# Minibinder mutations against Thermoanaerobaculum chorismate lyase

The target is chorismate lyase from Thermoanaerobaculum.

Target sequence: MKTMIELSPSRASWPREFSADRPLMDIVASRFGQPPRFQVVSQRFLAVAGTSPTVERLSCYLVSGKPVSLHLVRFHPGALPPWFAGSFLAGERLGALLEGQGWPRQQLAVSFFPEASGLLAHLPWESLGFSAFPAWVRRFWVGEGGQRAVRVWEILPWSLWLPSALGGAQ

Starting binder: MINYDKPMSKEELKEVKEMFIEILEVMKENRKKPGSNFPFEIEAIIYNGKEIEEFELKGSPDMTDEDFLEVIKKVKEKIKE

This is the structural model for those sequences.
Amino acid sequence: MKTMIELSPSRASWPREFSADRPLMDIVASRFGQPPRFQVVSQRFLAVAGTSPTVERLSCYLVSGKPVSLHLVRFHPGALPPWFAGSFLAGERLGALLEGQGWPRQQLAVSFFPEASGLLAHLPWESLGFSAFPAWVRRFWVGEGGQRAVRVWEILPWSLWLPSALGGAQ
Amino acid sequence: MINYDKPMSKEELKEVKEMFIEILEVMKENRKKPGSNFPFEIEAIIYNGKEIEEFELKGSPDMTDEDFLEVIKKVKEKIKE
Repeated sequence: MKTMIELSPSRASWPREFSADRPLMDIVASRFGQPPRFQVVSQRFLAVAGTSPTVERLSCYLVSGKPVSLHLVRFHPGALPPWFAGSFLAGERLGALLEGQGWPRQQLAVSFFPEASGLLAHLPWESLGFSAFPAWVRRFWVGEGGQRAVRVWEILPWSLWLPSALGGAQ
Repeated sequence: MINYDKPMSKEELKEVKEMFIEILEVMKENRKKPGSNFPFEIEAIIYNGKEIEEFELKGSPDMTDEDFLEVIKKVKEKIKE
């Protein structure tokens, strides 16, 4: 492949900001020059024979009315304090719930996804009205006392997060 | 190794549905807090190993306690079946 860098994200172009144990809201605000608006797209309670019941939330940050990131959060509500589960289920932003708790983002990993795969492949990307992939995906766990209680995927569309792609308030 | 793919027992189904009811009760009250991100769609999908049950609460800006209580009633009725 003659121009691999032009066809794939450079590893050096964005990993510093994505690899930090920082709230995504702060990363978005820094990148786009304004605080985003948080929006919950949907939440589901999934109870499947042979597994623990699971809450699943799909949400996004909007800048100037346009989605710039997507977030999938999954957890078993019985594994968390009732106040956390209750506030989360009522629509509270995960980052807001984590403030003051001291729960680090465990096993934080950033990977490039040329297309939705694994668990992400089954989400209704077409109905969201924009192309989420290819993307960088931040993945981590959070939980009290180092528990892996809440699984998080933060999807950062490649075309919106390139250094030269920042178009201001558009 | 022995793989089990057994349907949920009646008691397990009740426990799951009671958990969803508790979630709805918490949401009913916590949505009223300042800075709430309601409305949004909420659903439950329960697969007992044989069949799927679904419960849905569509979000709207003018939701009332009765909207939550209606879904809770439906879930409770399904526990009794």

All complexes described here were modeled, and the binding outcomes drawn from them are predictions, not measurements.

## N30D

The N30D mutant scored below the starting binder, which remained the parent sequence. Asn30, in the binder's first helix, had hydrogen-bonded to the backbone of target Gly86, whereas Asp30 bonded to and lay against neighboring Ser87. Aspartate cannot donate a hydrogen bond as an amide can, and its charge may have suited this target helix less well.

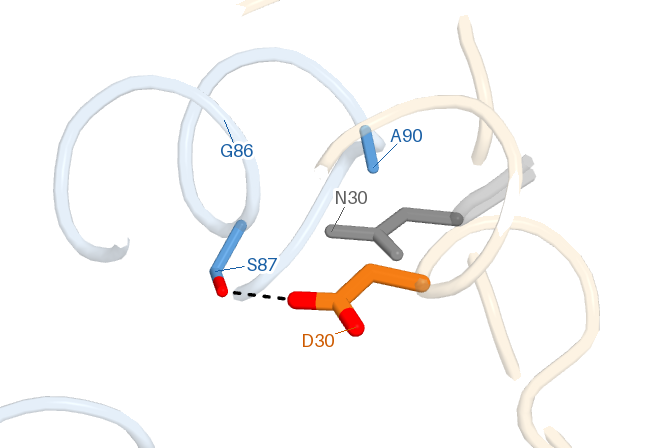
N30D near target Gly86, Ser87 and Ala90, with the old side chain in gray, the new one in orange and target residues in blue. In every panel, a dashed line is a polar contact in that particular model; only those that persist from model to model count as bonds in the text.

## K6R

K6R was predicted to be strongly deleterious. Lys6, in the binder's N-terminal loop, had only grazed target Ala49, and the arginine mutant could not be placed reliably on the target. So marginal a contact did not explain the cost of a substitution that kept the charge.

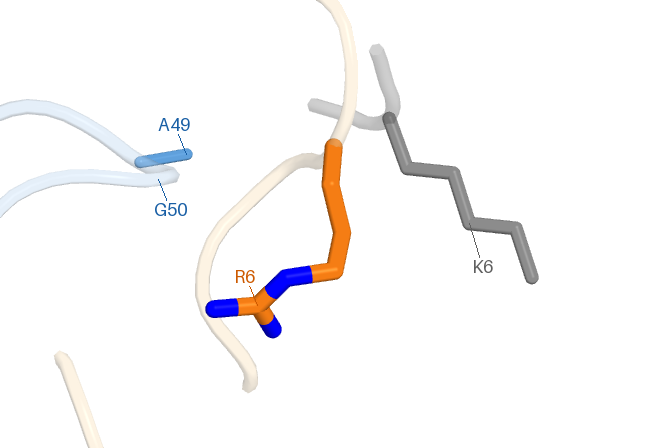
K6R beside target Ala49 and Gly50.

## F40Q

With F40Q, the predicted effect was large and positive. Phe40, in the loop before the binder's first strand, had rested on target Val40, Gln43, Ala90 and Gly91. Gln40 instead lay along target Gln39 and Val41 and formed a backbone hydrogen bond with Val40. Replacing the ring with a flexible polar side chain probably let the loop extend the pairing between binder and target strands, although binder Tyr47 lost its backbone bond to target Ala49 at the far end. This mutant became the parent sequence.

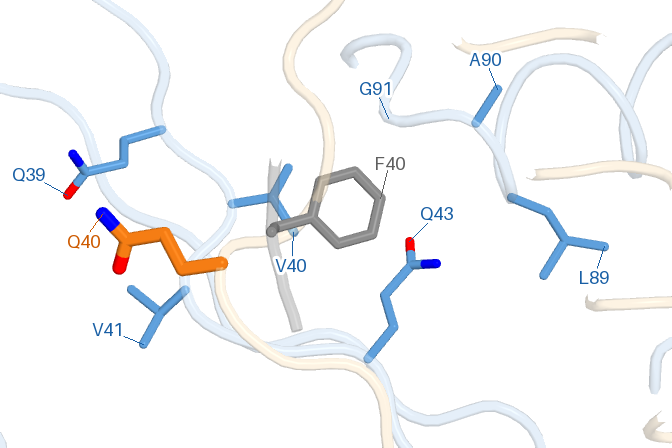
F40Q with target Gln39, Val40, Val41, Gln43, Ala90 and Gly91.

## E41K

E41K came out ahead in the prediction and was carried forward. On the binder strand, both glutamate and lysine made backbone hydrogen bonds with target Val41 and Gln43 and leaned on Ser42. Elsewhere, binder Lys33 gained a hydrogen bond to target Ser87, and binder Tyr47 recovered its bond to Ala49. Positive charge may have suited this site better, though the local contacts did not show why.

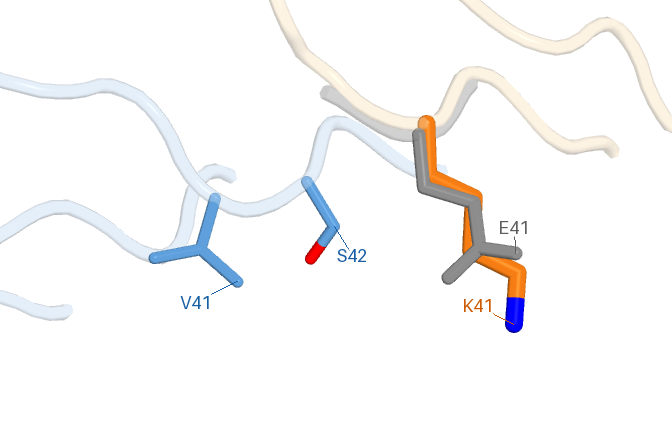
E41K next to target Val41 and Ser42.

## I2A and M27L

Together, I2A and M27L scored below the parent sequence. Binder position 2, in the N-terminal loop, only brushed target Gly50 with either side chain. In the binder helix, Met27 had packed against target Leu89, but Leu27 met Ala90 instead. Branched leucine may have fitted less well than flexible methionine, though neither mutation was tested alone.

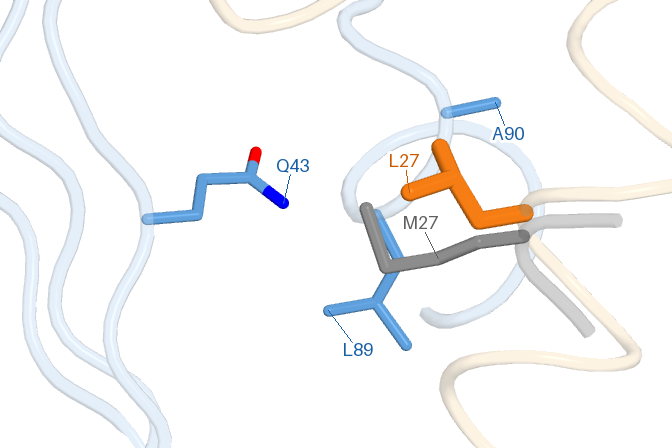
M27L among target Gln43, Leu89 and Ala90.

## N37Y and E43D

The double mutant N37Y, E43D fell far behind in the prediction. In the binder loop, Tyr37 kept asparagine's contact with target Phe38 and added Gly91. On the binder strand, Asp43 retained the backbone bonds to target Gln43 and Phe45 but lost glutamate's contact with Arg44. The shorter acid plausibly could not reach the arginine, but the tyrosine may also have contributed to the decline.

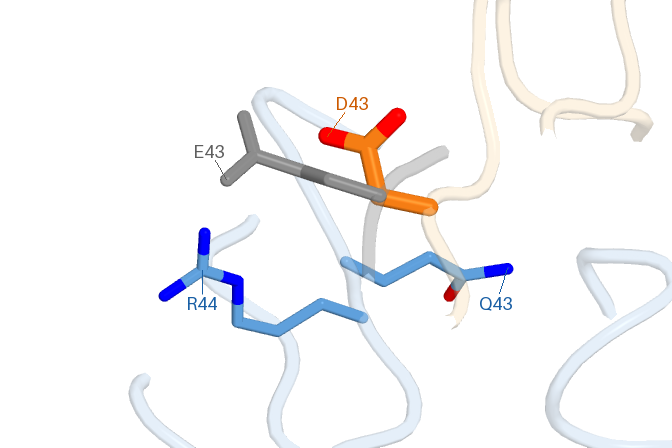
E43D beside target Gln43 and Arg44.

## A44F

The predicted effect of A44F was negative. Ala44, on the binder strand, had sat against target Phe45. The new ring touched the same residue, but Val16 of the binder helix lost its own contact with Phe45, suggesting that the added bulk disturbed the packing there.

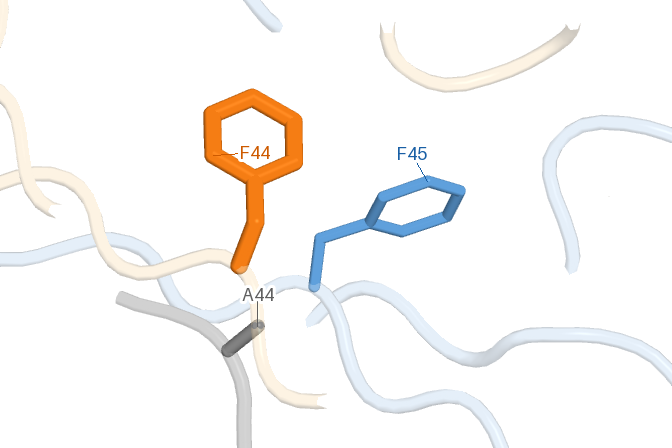
A44F against target Phe45.

## A44L

A44L scored far below the parent sequence. Leucine also contacted target Phe45, and binder Val16 again lost its hold on that ring. Both results suggested that position 44 had room for only a small side chain. The contacts left open why leucine fared worse than phenylalanine.

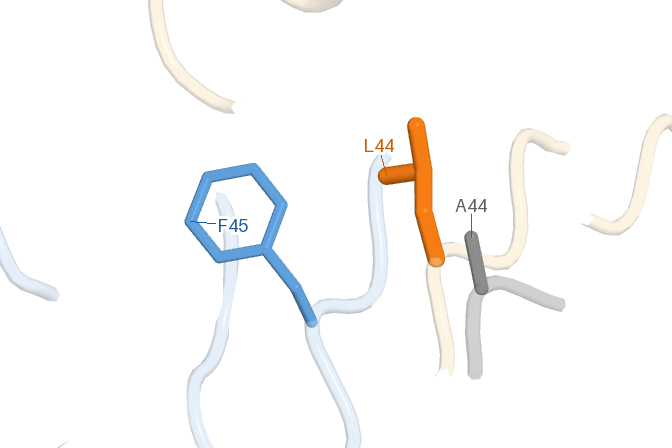
A44L against target Phe45.

## N30K

N30K was predicted to be deleterious. In the parent sequence at this stage, binder Asn30 only skimmed target Gly86 and Ala90. Lys30 packed against Ala90, while binder Phe38 lost its contact with that residue. Since aspartate had also scored lower, this helix position appeared to prefer a neutral side chain to either charge.

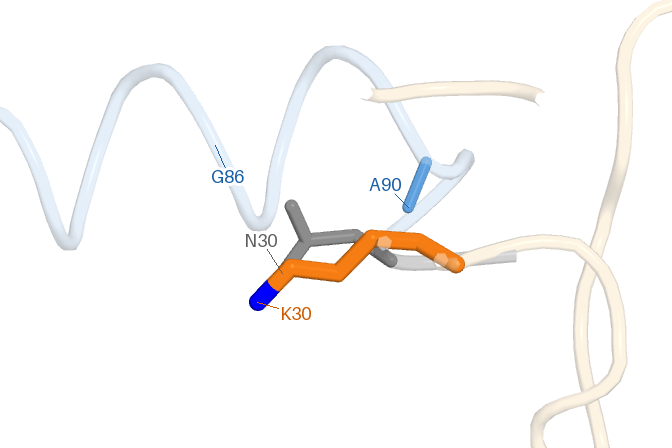
N30K near target Gly86 and Ala90.

## K41N

The K41N mutant came out far behind in the prediction. Asn41 preserved the backbone bonds to target Val41 and Gln43 but no longer lay against Ser42, and neighboring binder Gln40 lost contact with target Gln39. Glutamate and lysine had both reached Ser42, so length probably mattered here. Asparagine's low preference for strands may have added to the cost.

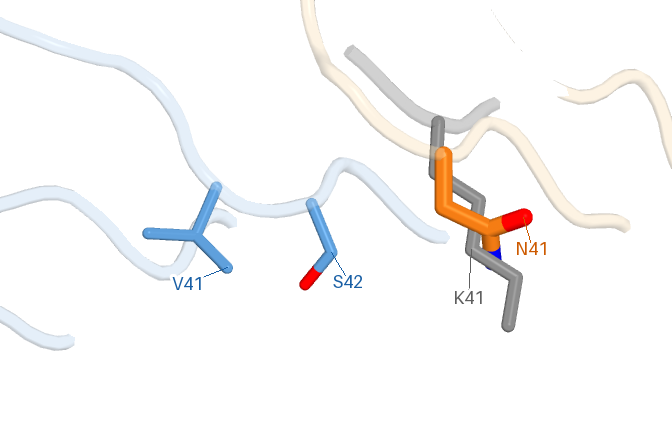
K41N next to target Val41 and Ser42.

## E43R

E43R scored below the parent sequence. The binder's backbone bonds to target Gln43 and Phe45 survived, but the side-chain contact with Arg44 disappeared, as it had with aspartate. Arginine put a like charge beside the target's arginine, so the position seemed to need both the reach and the negative charge of glutamate.

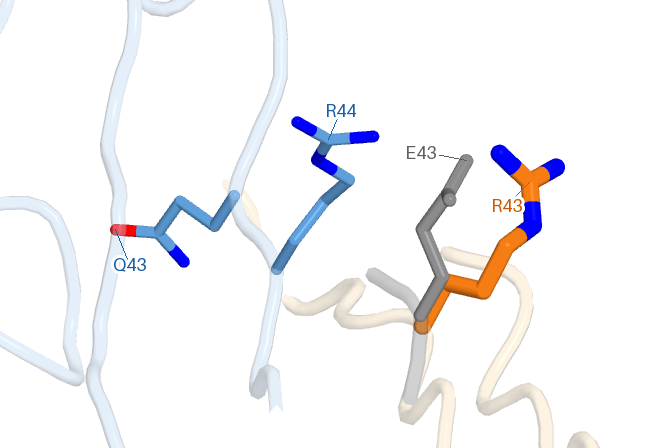
E43R beside target Gln43 and Arg44.

## F20W

For F20W, the predicted effect was negative. In the binder helix, tryptophan packed against target Phe45 as phenylalanine had, and gained no new partner. Hydrogen bonds from binder Lys33 to target Ser87 and from binder Ser36 to the target's Ala90 backbone were lost. The larger ring may have shifted the helix, but the contacts did not establish a cause.

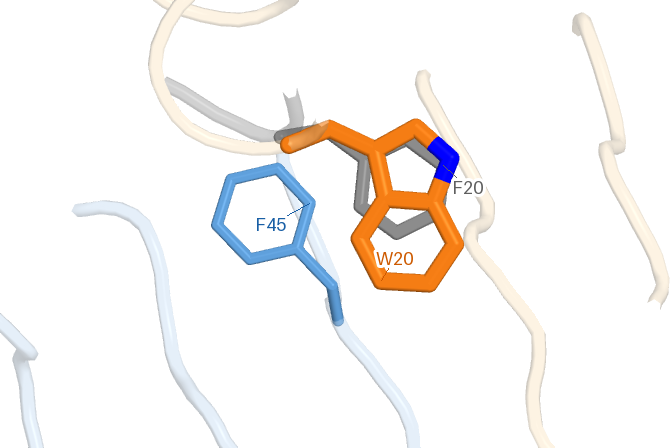
F20W against target Phe45.

## E25R and I42V

The pair E25R and I42V was predicted to be beneficial and joined the parent sequence. Binder helix position 25 had no stable target contact before or after, and strand position 42 only grazed target Gln43 with either side chain. A salt bridge appeared between binder Lys32 and target Glu92, suggesting an indirect gain that could not be assigned to either mutation. The Lys33 and Ser36 hydrogen bonds vanished here too, so their loss was a weak explanation for earlier declines.

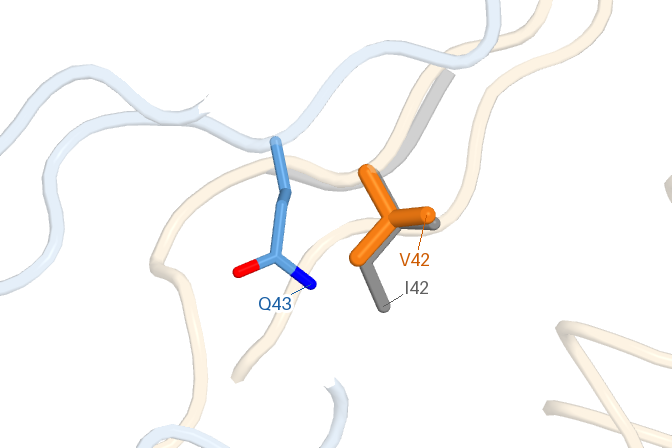
I42V near target Gln43.

## P39L

P39L came out behind in the prediction. Pro39, in the binder loop, had nestled against target Val40 and Gln43, whereas Leu39 made no lasting contact. Binder Ile23 also left target Leu89, and the salt bridge to target Glu92 was lost. Proline's rigid ring probably helped hold the loop in position.

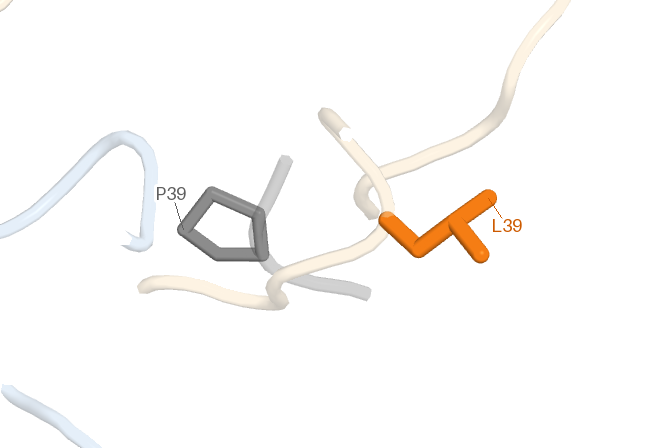
P39L, with the old binder laid onto the new pose and no target residue close enough to be drawn.

## F38L

The F38L mutant scored below the parent sequence. Binder Phe38, in the same loop, had packed against target Ala90, but leucine made only glancing contact with Ala90 and Val40. The salt bridge to target Glu92 again disappeared. The aromatic ring likely covered this nonpolar patch more fully.

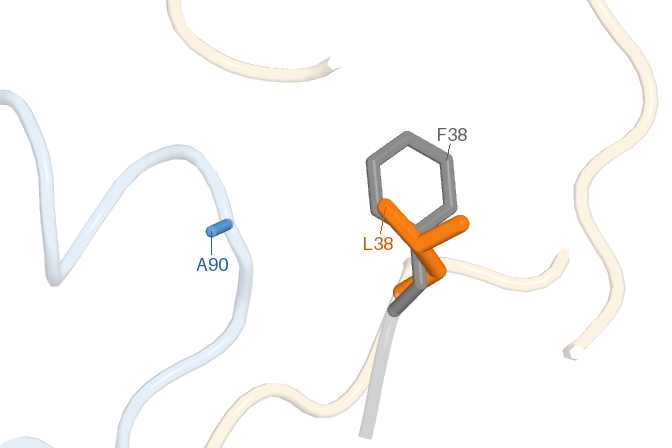
F38L near target Ala90.

## What the predictions favor for this target

The best design combined E25R, F40Q, E41K and I42V. It scored far above the starting binder, with a confidently modeled interface.

Final binder: MINYDKPMSKEELKEVKEMFIEILRVMKENRKKPGSNFPQKVEAIIYNGKEIEEFELKGSPDMTDEDFLEVIKKVKEKIKE

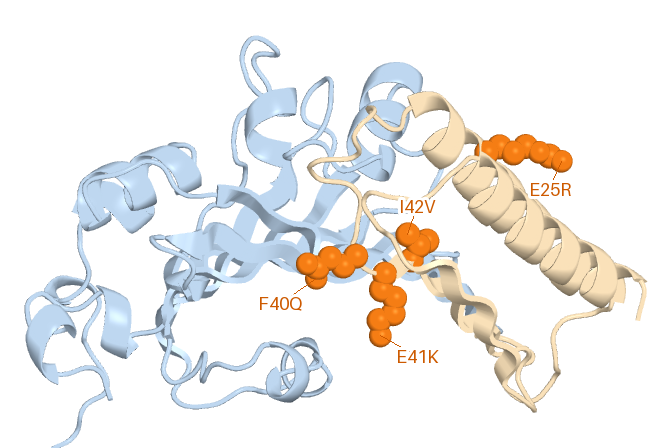
The final complex, with the target in pale blue, the binder in pale orange and side chains that differ from the start as orange spheres.

The predictions favored a binder whose backbone paired with the target strand from Val40 to the adjoining Ala49, using binder positions 40, 41, 43, 45 and 47. Along that stretch, they preferred polar glutamine to phenylalanine at 40, a long lysine at 41 beside target Ser42, and glutamate at 43, which formed a salt bridge with target Arg44 in the final model.

Nonpolar packing supplied much of the rest. Binder Val16, Met19, Phe20, Ile23 and a small Ala44 surrounded target Phe45, while binder Ile23 and Met27 covered target Leu89. In the binder loop, a rigid Pro39 and an aromatic Phe38 were favored, and Lys32 paired with target Glu92.

The changes to avoid, on these predictions, were extra bulk at binder positions 20 and 44, either charge at 30, asparagine at 41, loss of glutamate at 43, leucine at 38 or 39, and arginine at 6.